Researcher: The target is a thioredoxin family protein: MHNDSIYNDKICDESTYSTYIHQNGMHHNDIKVLRDHIILANPNLGTAENTDKWWLLGTSGCHLCDIAEQIIMQFQAVQPITYKNVDIADFDESLMMAFATTIPVILTPSKRLNYPFSVMDLQQLLT

The starting binder is this nanobody: EVQLVESGGGLVQPGGSLTLSCAASGFTVSTHLMAWYRQAPGKKRELVAGIITKGRTFYMDSVKGRFTISRDNAKNSVYLQMNSLRAEDTAVYYCATIYNGDYYYSGEPLLLWGQGTLVTVSS

Modelled complex:
């Protein structure tokens, strides 16, 4: 499967945020800037209802996004987190370039976690 | 047996056009993000264009208006129409998708791509 014509690439030149975060680790200021940019494109996410939730970035028809949501639901059985589905189809071009090849992505108020992840990885988001 | 096979590359003069094709097998293109990347000699691989499952397309700034990504679900294929080609478009072009058929877990990205097709823009 992996060897038929497959490479993995951790570098995304079109997204300064995505490239910076993957190469240099996560910074709270970088996540805040990303979330502020997303709120400009989708102001409802900046409301009290949504600003403290985990945001699951994805889109409809995305198989991996469905799997990621199932993992989050399993985690909800043991931790009282809430999340909001965020459709990247509404993003501007720069956000699309930043996120389209890494969805599904969880953005918390302070952290980013790209799929793949397990329930144990979700636990790390709470620390 | 997931495969992505790129074709359609070649030598073209500045201002010319090429159509790249990507035939996918082992998965359905309409249920996956599909994208084109390129890598010029000595440069990092960069995202050129993509199409998400809902059909929305997106492009890097330098190709916007010149390149068009499209999807043919009946042929399980994706295309990149490249017009007004410039010398800086010279690169190996890769068709790519996000795939995890076996719930493959690691810290590495799940973006998979083929062996590529060479586009050379030269007078």
């Amino acid at each position: 499967m992996h060897n038929d014509s497959i490479y993995n690439d951790k570098i995304c030149d079109e997204s300064t945020y995505s490239t910076y975060i993957h190469q240099n680790g996560m910074h709270h200021n970088d996540i805040k800037v990303l979330r502020d940019h997303i709120i400009l494109a989708n102001p409802n996410l900046g409301t009290a209802e949504n600003t403290d939730k985990w945001w699951l970035l994805g889109t409809s028809g995305c198989h991996l996004c469905d799997i990621a949501e199932q993992i989050i639901m399993q985690f909800q059985a043991v931790q009282p987190i809430t999340y909001k589905n965020v459709d990247i189809a509404d993003f501007d071009e720069s956000l699309m370039m930043a996120f389209a090849t890494t969805i599904p992505v969880i953005l918390t108020p302070s952290k980013r976690l790209n799929y793949p992840f397990s329930v144990m990885d979700l636990q790390q988001l709470l620390t | 047996e997931v495969q992505l096979v790129e074709s359609g590359g070649g030598l073209v003069q500045p201002g010319g056009s090429l159509t790249l094709s990507c035939a996918a097998s082992g998965f359905t293109v309409s249920t996956h993000l599909m994208a084109w990347y390129r890598q010029a000699p000595g440069k990092k691989r960069e995202l050129v264009a993509g199409i998400i499952t809902k059909g929305r397309t997106f492009y890097m700034d330098s190709v916007k208006g010149r390149f068009t990504i499209s999807r043919d679900n009946a042929k399980n294929s994706v295309y990149l129409q490249m017009n007004s080609l410039r010398a800086e478009d010279t690169a190996v072009y890769y068709c790519a998708t996000i795939y995890n058929g076996d719930y493959y877990y690691s810290g590495e990205p799940l973006l998979l791509w083929g062996q590529g097709t060479l586009v050379t823009v030269s007078s």

Modeller: Every structure and outcome here reflects a computed view of the interface, not a laboratory measurement.

Researcher: Numbering each chain sequentially, the first swap is I98S in the binder's CDR3, where isoleucine rests against target L64 and T101. Is it predicted to make a better binder?

Modeller: Yes, a far better one, and it becomes the template for the next round. Serine only grazes those residues, but the binder shifts: its T31 forms a backbone hydrogen bond with target H63, and its T53 meets target C62. The smaller side chain probably lets the neighbouring loops settle closer.

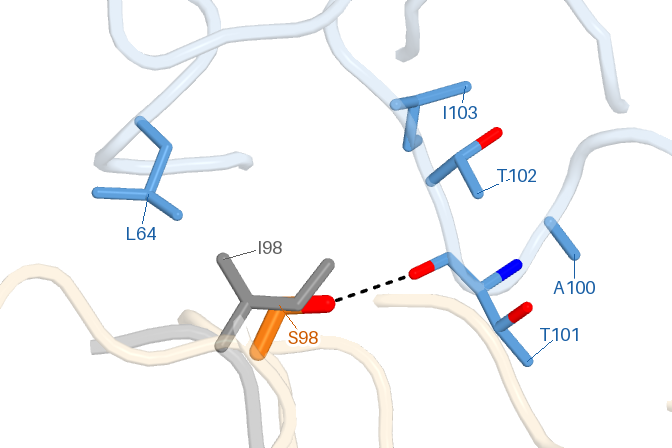
I98S beside target L64 and A100 to I103, with the old side chain gray, the new one orange and target residues blue. Only one of the repeated predictions is pictured each time, with dashes for its possible hydrogen bonds; the text follows the consensus of the predictions, so the two can differ.

Researcher: Next door, binder Y99 only brushes target L64. Relative to the template, is Y99R modelled as tighter or looser?

Modeller: Looser, so the template stays. Arginine also just brushes L64. The pose moves, bringing binder Y104 against target F117 but breaking the hydrogen bond from binder N100 to target Y115, which may be the cost.

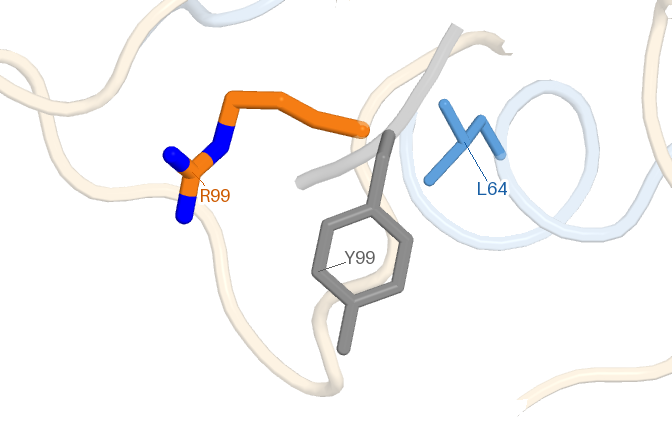
Y99R beside target L64.

Researcher: In CDR3, Y104 grazes target P116 and S106 has no lasting contact. Would Y104K with S106G be worth keeping?

Modeller: Not especially; predicted binding barely changes, and the pair is set aside. The pose shifts and neither new residue holds on to the target, suggesting there was little here to lose.

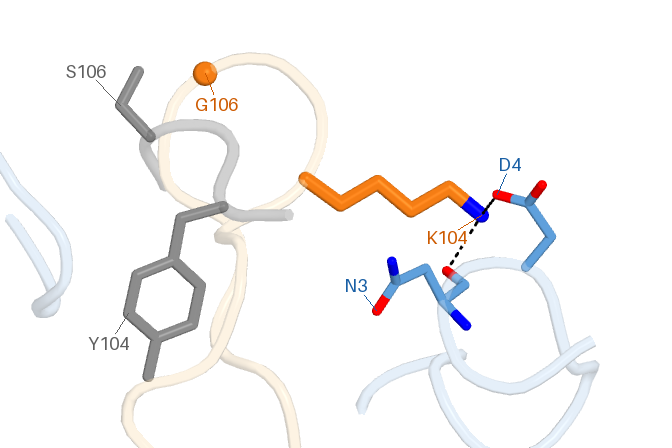
Y104K and S106G with target N3 and D4, the old binder overlaid on the new pose.

Researcher: F58 in CDR2 lies against target M96, M97 and A100, and E108 in CDR3 against target K10. Would a variant with F58I and E108Q lose grip?

Modeller: Yes, its predicted grip loosens greatly, and both swaps are dropped. No reliable pose emerges, so there are no new contacts to read. Isoleucine may cover the target's methionines less well than a broad aromatic ring, but E108Q could share the blame.

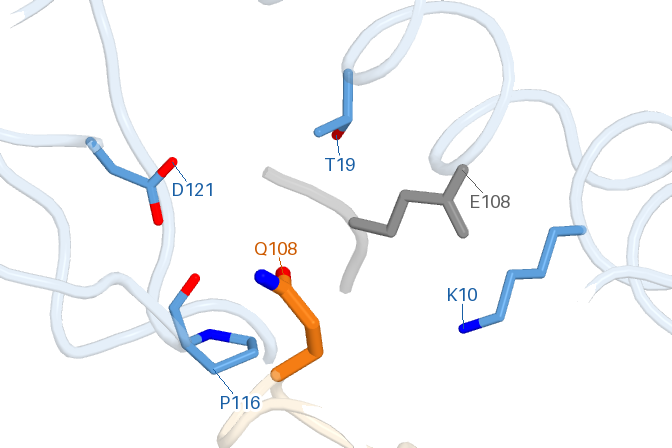
E108Q with target K10, T19, P116 and D121, the variant overlaid on the template's pose.

Researcher: I need a binder at least as good as the template. Its Y104 skims target P116, while its Y105 has no steady partner. Does Y104D with Y105D clear that bar?

Modeller: No, it is predicted to fall short, so the template stands. Neither aspartate engages the target, the pose shifts, and binder N100 loses both its packing against target L64 and its hydrogen bond to target Y115. Adjacent negative charges may unsettle the loop.

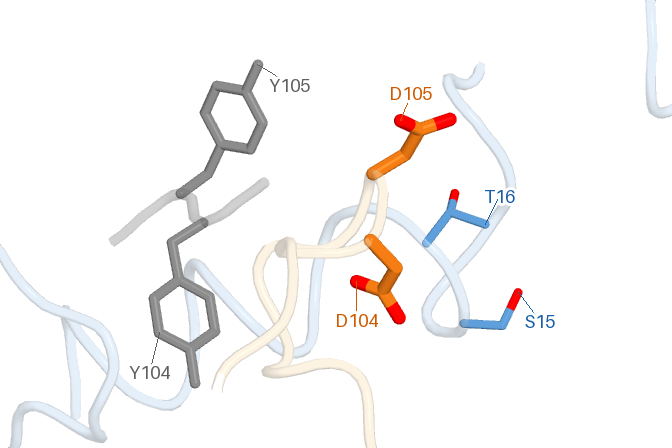
Y104D and Y105D with target S15 and T16, the old binder overlaid on the new pose.

Researcher: Still in CDR3, S106 lacks a stable contact and L110 leans on target P116. Do S106P and L110N make a better binder?

Modeller: Yes, in the prediction they do, and this becomes the template. Binder N110 lets go, but in the adjusted pose binder P106 meets target D121 and binder P109 meets target N114. Proline may stiffen the loop in a useful shape, though neither swap is tested alone.

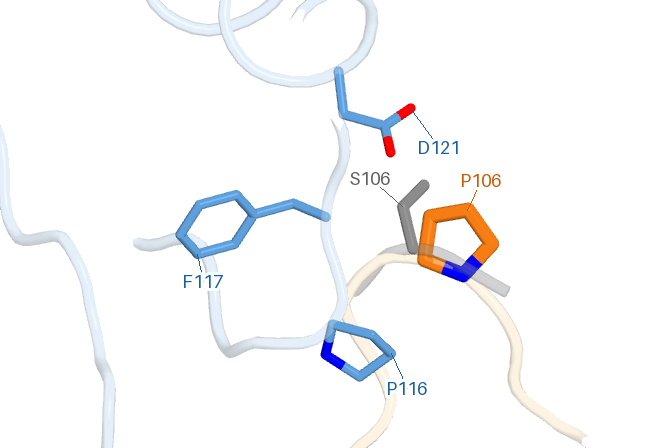
S106P with target P116, F117 and D121.

Researcher: Binder Y99 still has only a glancing contact with target L64. Is Y99L tighter or looser than the template?

Modeller: Neither; predicted affinity is about the same, and tyrosine stays. Leucine touches L64 just as lightly, and a pose shift removes binder N100's packing against target Y115 without evident cost. The aromatic ring seems dispensable.

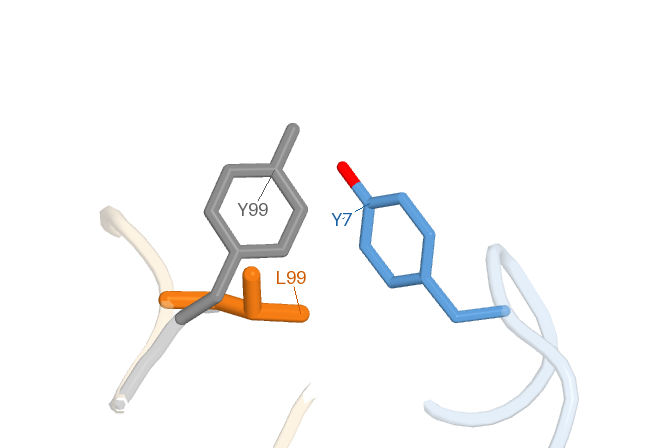
Y99L with target Y7, the old binder overlaid on the new pose.

Researcher: In CDR2, I52 nestles among target T59, I88, A89 and M96, while F58 covers target M96, M97 and A100. Would I52V with F58T be worth adopting?

Modeller: No, predicted binding declines sharply, and the binder can no longer be placed with confidence. Shrinking both side chains probably leaves this hydrophobic patch poorly covered, although their effects can't be separated.

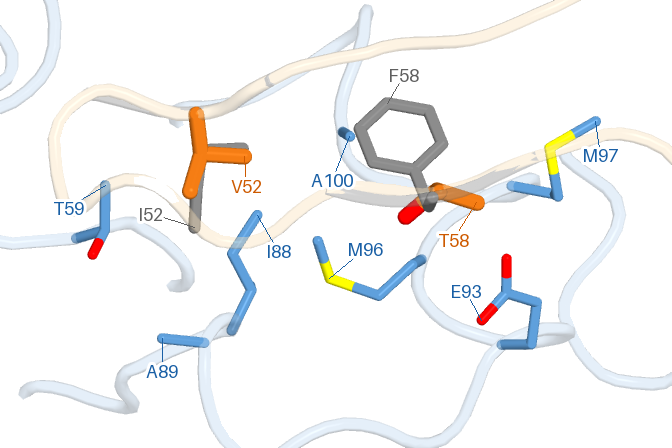
I52V and F58T with target T59, I88, A89, E93, M96, M97 and A100, the variant overlaid on the template's pose.

Researcher: Binder Y104 now rests on target P116, and binder E108 skims target Y115 and P116. Would Y104G with E108L lose grip?

Modeller: Yes, the modelled grip loosens, so neither is kept. Glycine makes no lasting contact, and leucine only brushes target N114, Y115 and P116. Extra loop flexibility or a poorly buried leucine could be responsible.

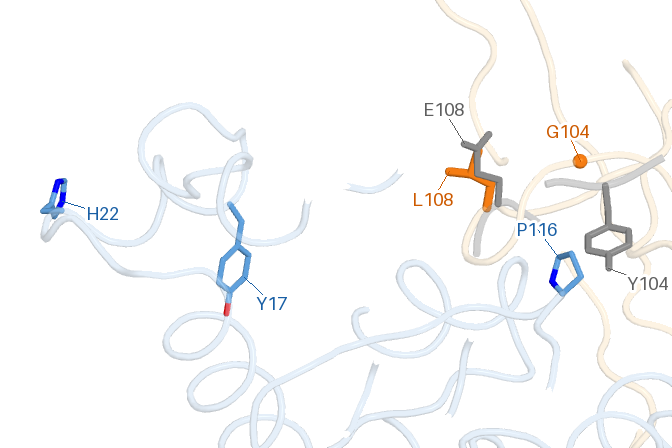
Y104G and E108L with target Y17, H22 and P116.

Researcher: Take I52L with Y104L, where the isoleucine contacts target T59, I88, A89 and M96 and the tyrosine contacts target P116. Is that at least as good as the template?

Modeller: Yes, it roughly matches it in predicted binding, without replacing it. Binder L52 keeps all those partners except T59, while L104 disengages. Binder Y37 gains a hydrogen bond to target T101 as binder L33 loses touch with it, and binder K54 trades its salt bridge with target D87 for packing against target S60. Leucine appears large enough for position 52, and the ring at 104 looks nonessential.

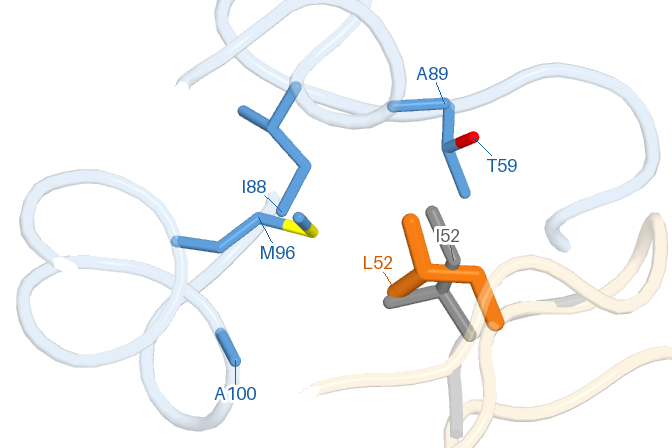
I52L with target T59, I88, A89, M96 and A100.

Researcher: T53 in CDR2 hydrogen-bonds to the backbone of target S60 and lies against G61 and C62. P109 in CDR3 contacts target T102 and N114. Do T53I and P109A improve the binder?

Modeller: No, it is predicted to be far worse, and the template holds. Isoleucine still meets G61 and C62 but has no hydroxyl for the hydrogen bond, and alanine loses the proline's contacts. The pose shifts, parting binder T31 and H32 from target H63, and binder I52 from target T59. Either swap might have unseated these loops.

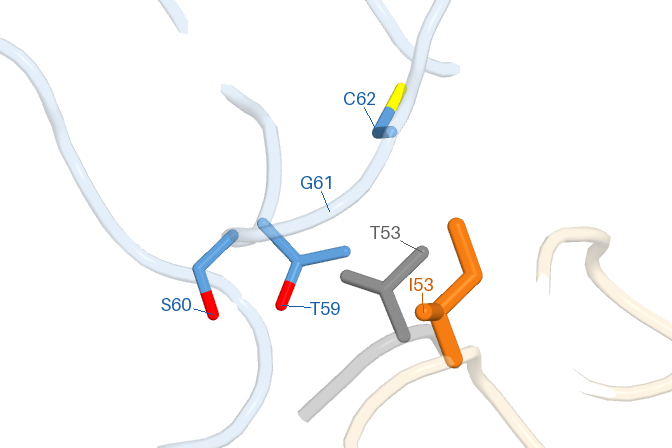
T53I with target T59, S60, G61 and C62.

Researcher: Binder S98 lightly touches target L64 and T101. Is the reversal, S98I, tighter or looser?

Modeller: Looser, by prediction, so serine stays. Isoleucine presses against target L64, T101 and T102, yet the added contact doesn't help. As in the first round, a small polar residue seems to suit this spot better than a branched hydrophobic one.

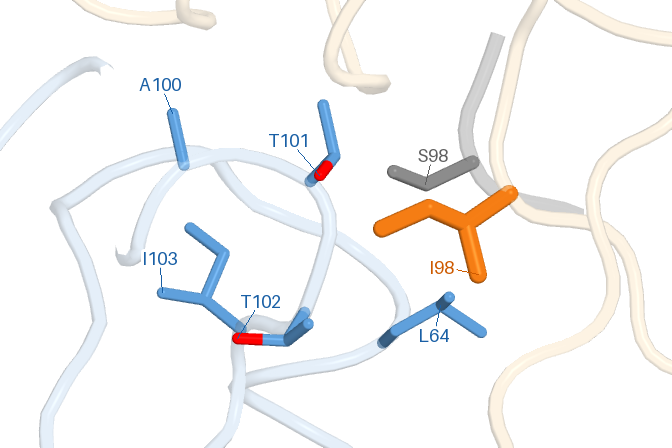
S98I with target L64 and A100 to I103.

Researcher: Binder P106 sits against target D121, and binder G107 hydrogen-bonds backbone to backbone with target N114 and P116. Would P106F with G107T be worth keeping?

Modeller: No, computed binding falls steeply. Phenylalanine finds no steady partner, threonine only grazes target Y7, and binder P109 comes away from target T102 and N114. Proline restricts the backbone while glycine permits unusual angles, so losing either could spoil the turn that fits here.

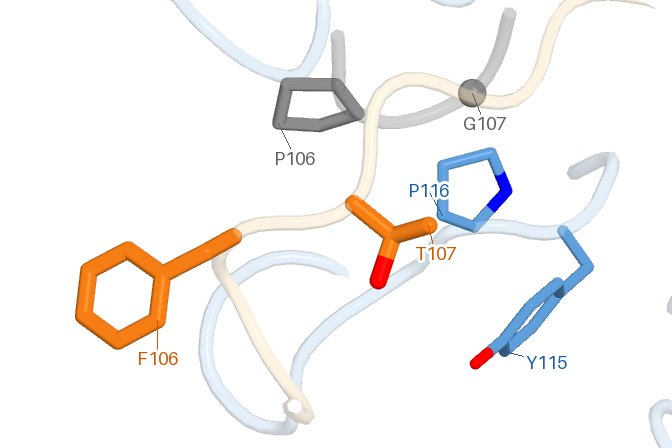
P106F and G107T with target Y115 and P116, the old binder overlaid on the new pose.

Researcher: In CDR2, I52 touches target T59, I88, A89 and M96, and the backbone of Y59 hydrogen-bonds to target E93. Would I52V with Y59I lose grip?

Modeller: Yes, the expected grip is far weaker, and the pair is discarded. With no trustworthy pose, the cause is uncertain. Valine may underfill its site, or isoleucine at 59 may disturb the backbone facing E93.

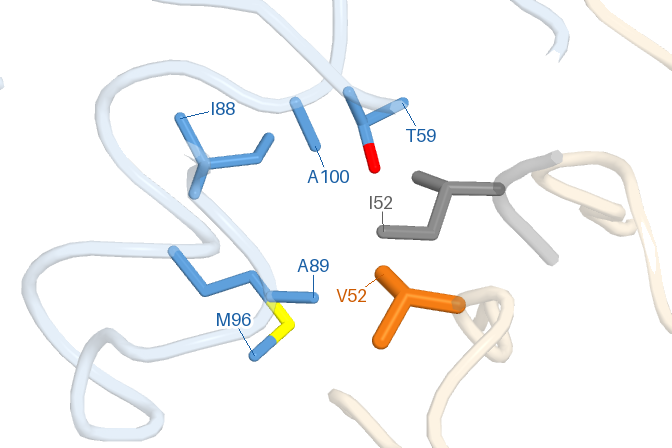
I52V with target T59, I88, A89, M96 and A100.

Researcher: Suppose I52V, at that same patch, comes with G107A, where glycine bonds to the backbone of target N114 and P116. Does that at least equal the template?

Modeller: No, it is predicted to fall far short, again without a dependable pose, and the template is unchanged. Every variant containing I52V fares badly, which casts suspicion on valine, but alanine's added methyl could also strain the CDR3 turn.

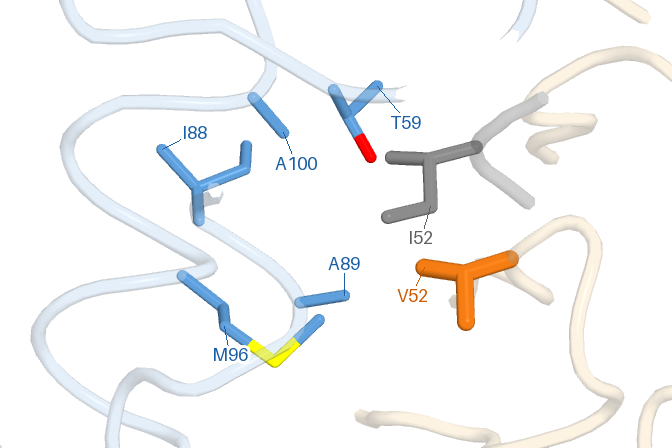
I52V among target T59, I88, A89, M96 and A100.

Researcher: L33 in CDR1 rests on target A100 and T101, and Y99 in CDR3 grazes target L64. Do L33I and Y99I make a better binder?

Modeller: Yes, predicted binding improves, making this the template. Binder I33 contacts target A100 and I103, while I99 still only grazes L64. Hydrogen bonds appear from binder Y37 to target T101, from binder S98 to that residue's backbone, and from binder G107's backbone to target N114. Binder I52 loses contact with target T59 and I88. The different branching at 33 may improve the fit around T101, but Y99I could contribute too.

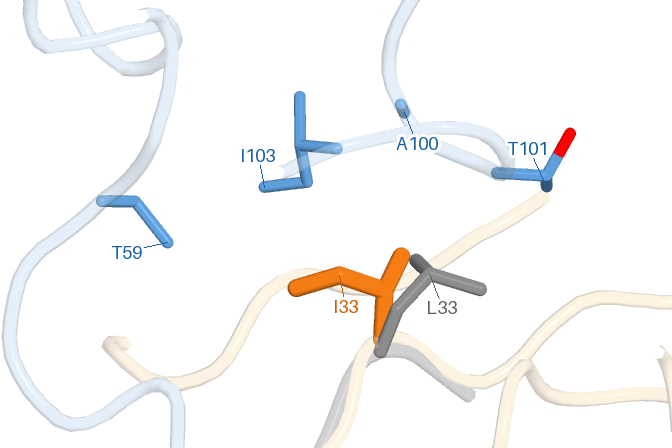
L33I with target T59, A100, T101 and I103.

Researcher: Which design is best overall?

Modeller: That one, which carries L33I, S106P, L110N, Y99I and I98S. It is predicted to bind far better than the start, with a confidently modelled interface: EVQLVESGGGLVQPGGSLTLSCAASGFTVSTHIMAWYRQAPGKKRELVAGIITKGRTFYMDSVKGRFTISRDNAKNSVYLQMNSLRAEDTAVYYCATSINGDYYYPGEPNLLWGQGTLVTVSS

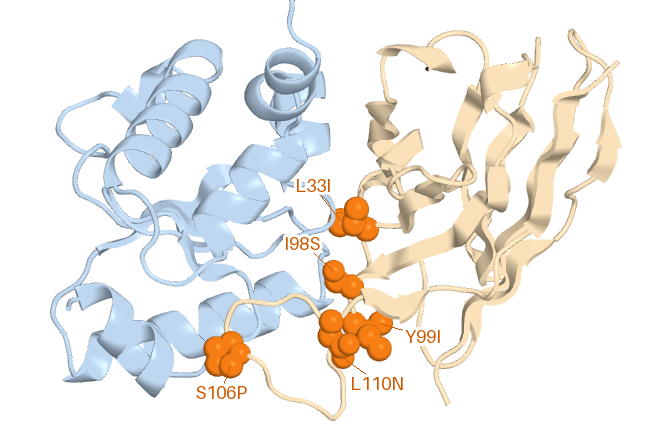
The whole final complex, with the target pale blue, the binder pale orange and side chains that differ from the start as orange spheres.

Researcher: What does this target want from a binder?

Modeller: The predictions favor substantial hydrophobic side chains over target A89, M96, M97 and A100: isoleucine or leucine at binder 52 and phenylalanine at 58. Beside that patch, target E93 takes a salt bridge from binder K64 and a hydrogen bond from binder Y59's backbone. The target's S60 to H63 stretch offers backbone hydrogen bonds, met by binder T53 and T31.

Around target T101, the favored combination is a small serine at binder 98, isoleucine at 33 and tyrosine at 37. Along target N114 to D121, it is binder N100's hydrogen bond plus a loop shaped by P106, G107 and P109. Binder positions 99 and 104 are more forgiving.

The clearest things to avoid in the binder are isoleucine at 98 and arginine at 99. On the weaker evidence of paired swaps, the predictions also disfavor shrinking 52 or 58, removing the hydroxyl at 53, placing aspartates at 104 and 105, combining Y104G with E108L, and replacing the prolines or glycine that shape that CDR3 turn.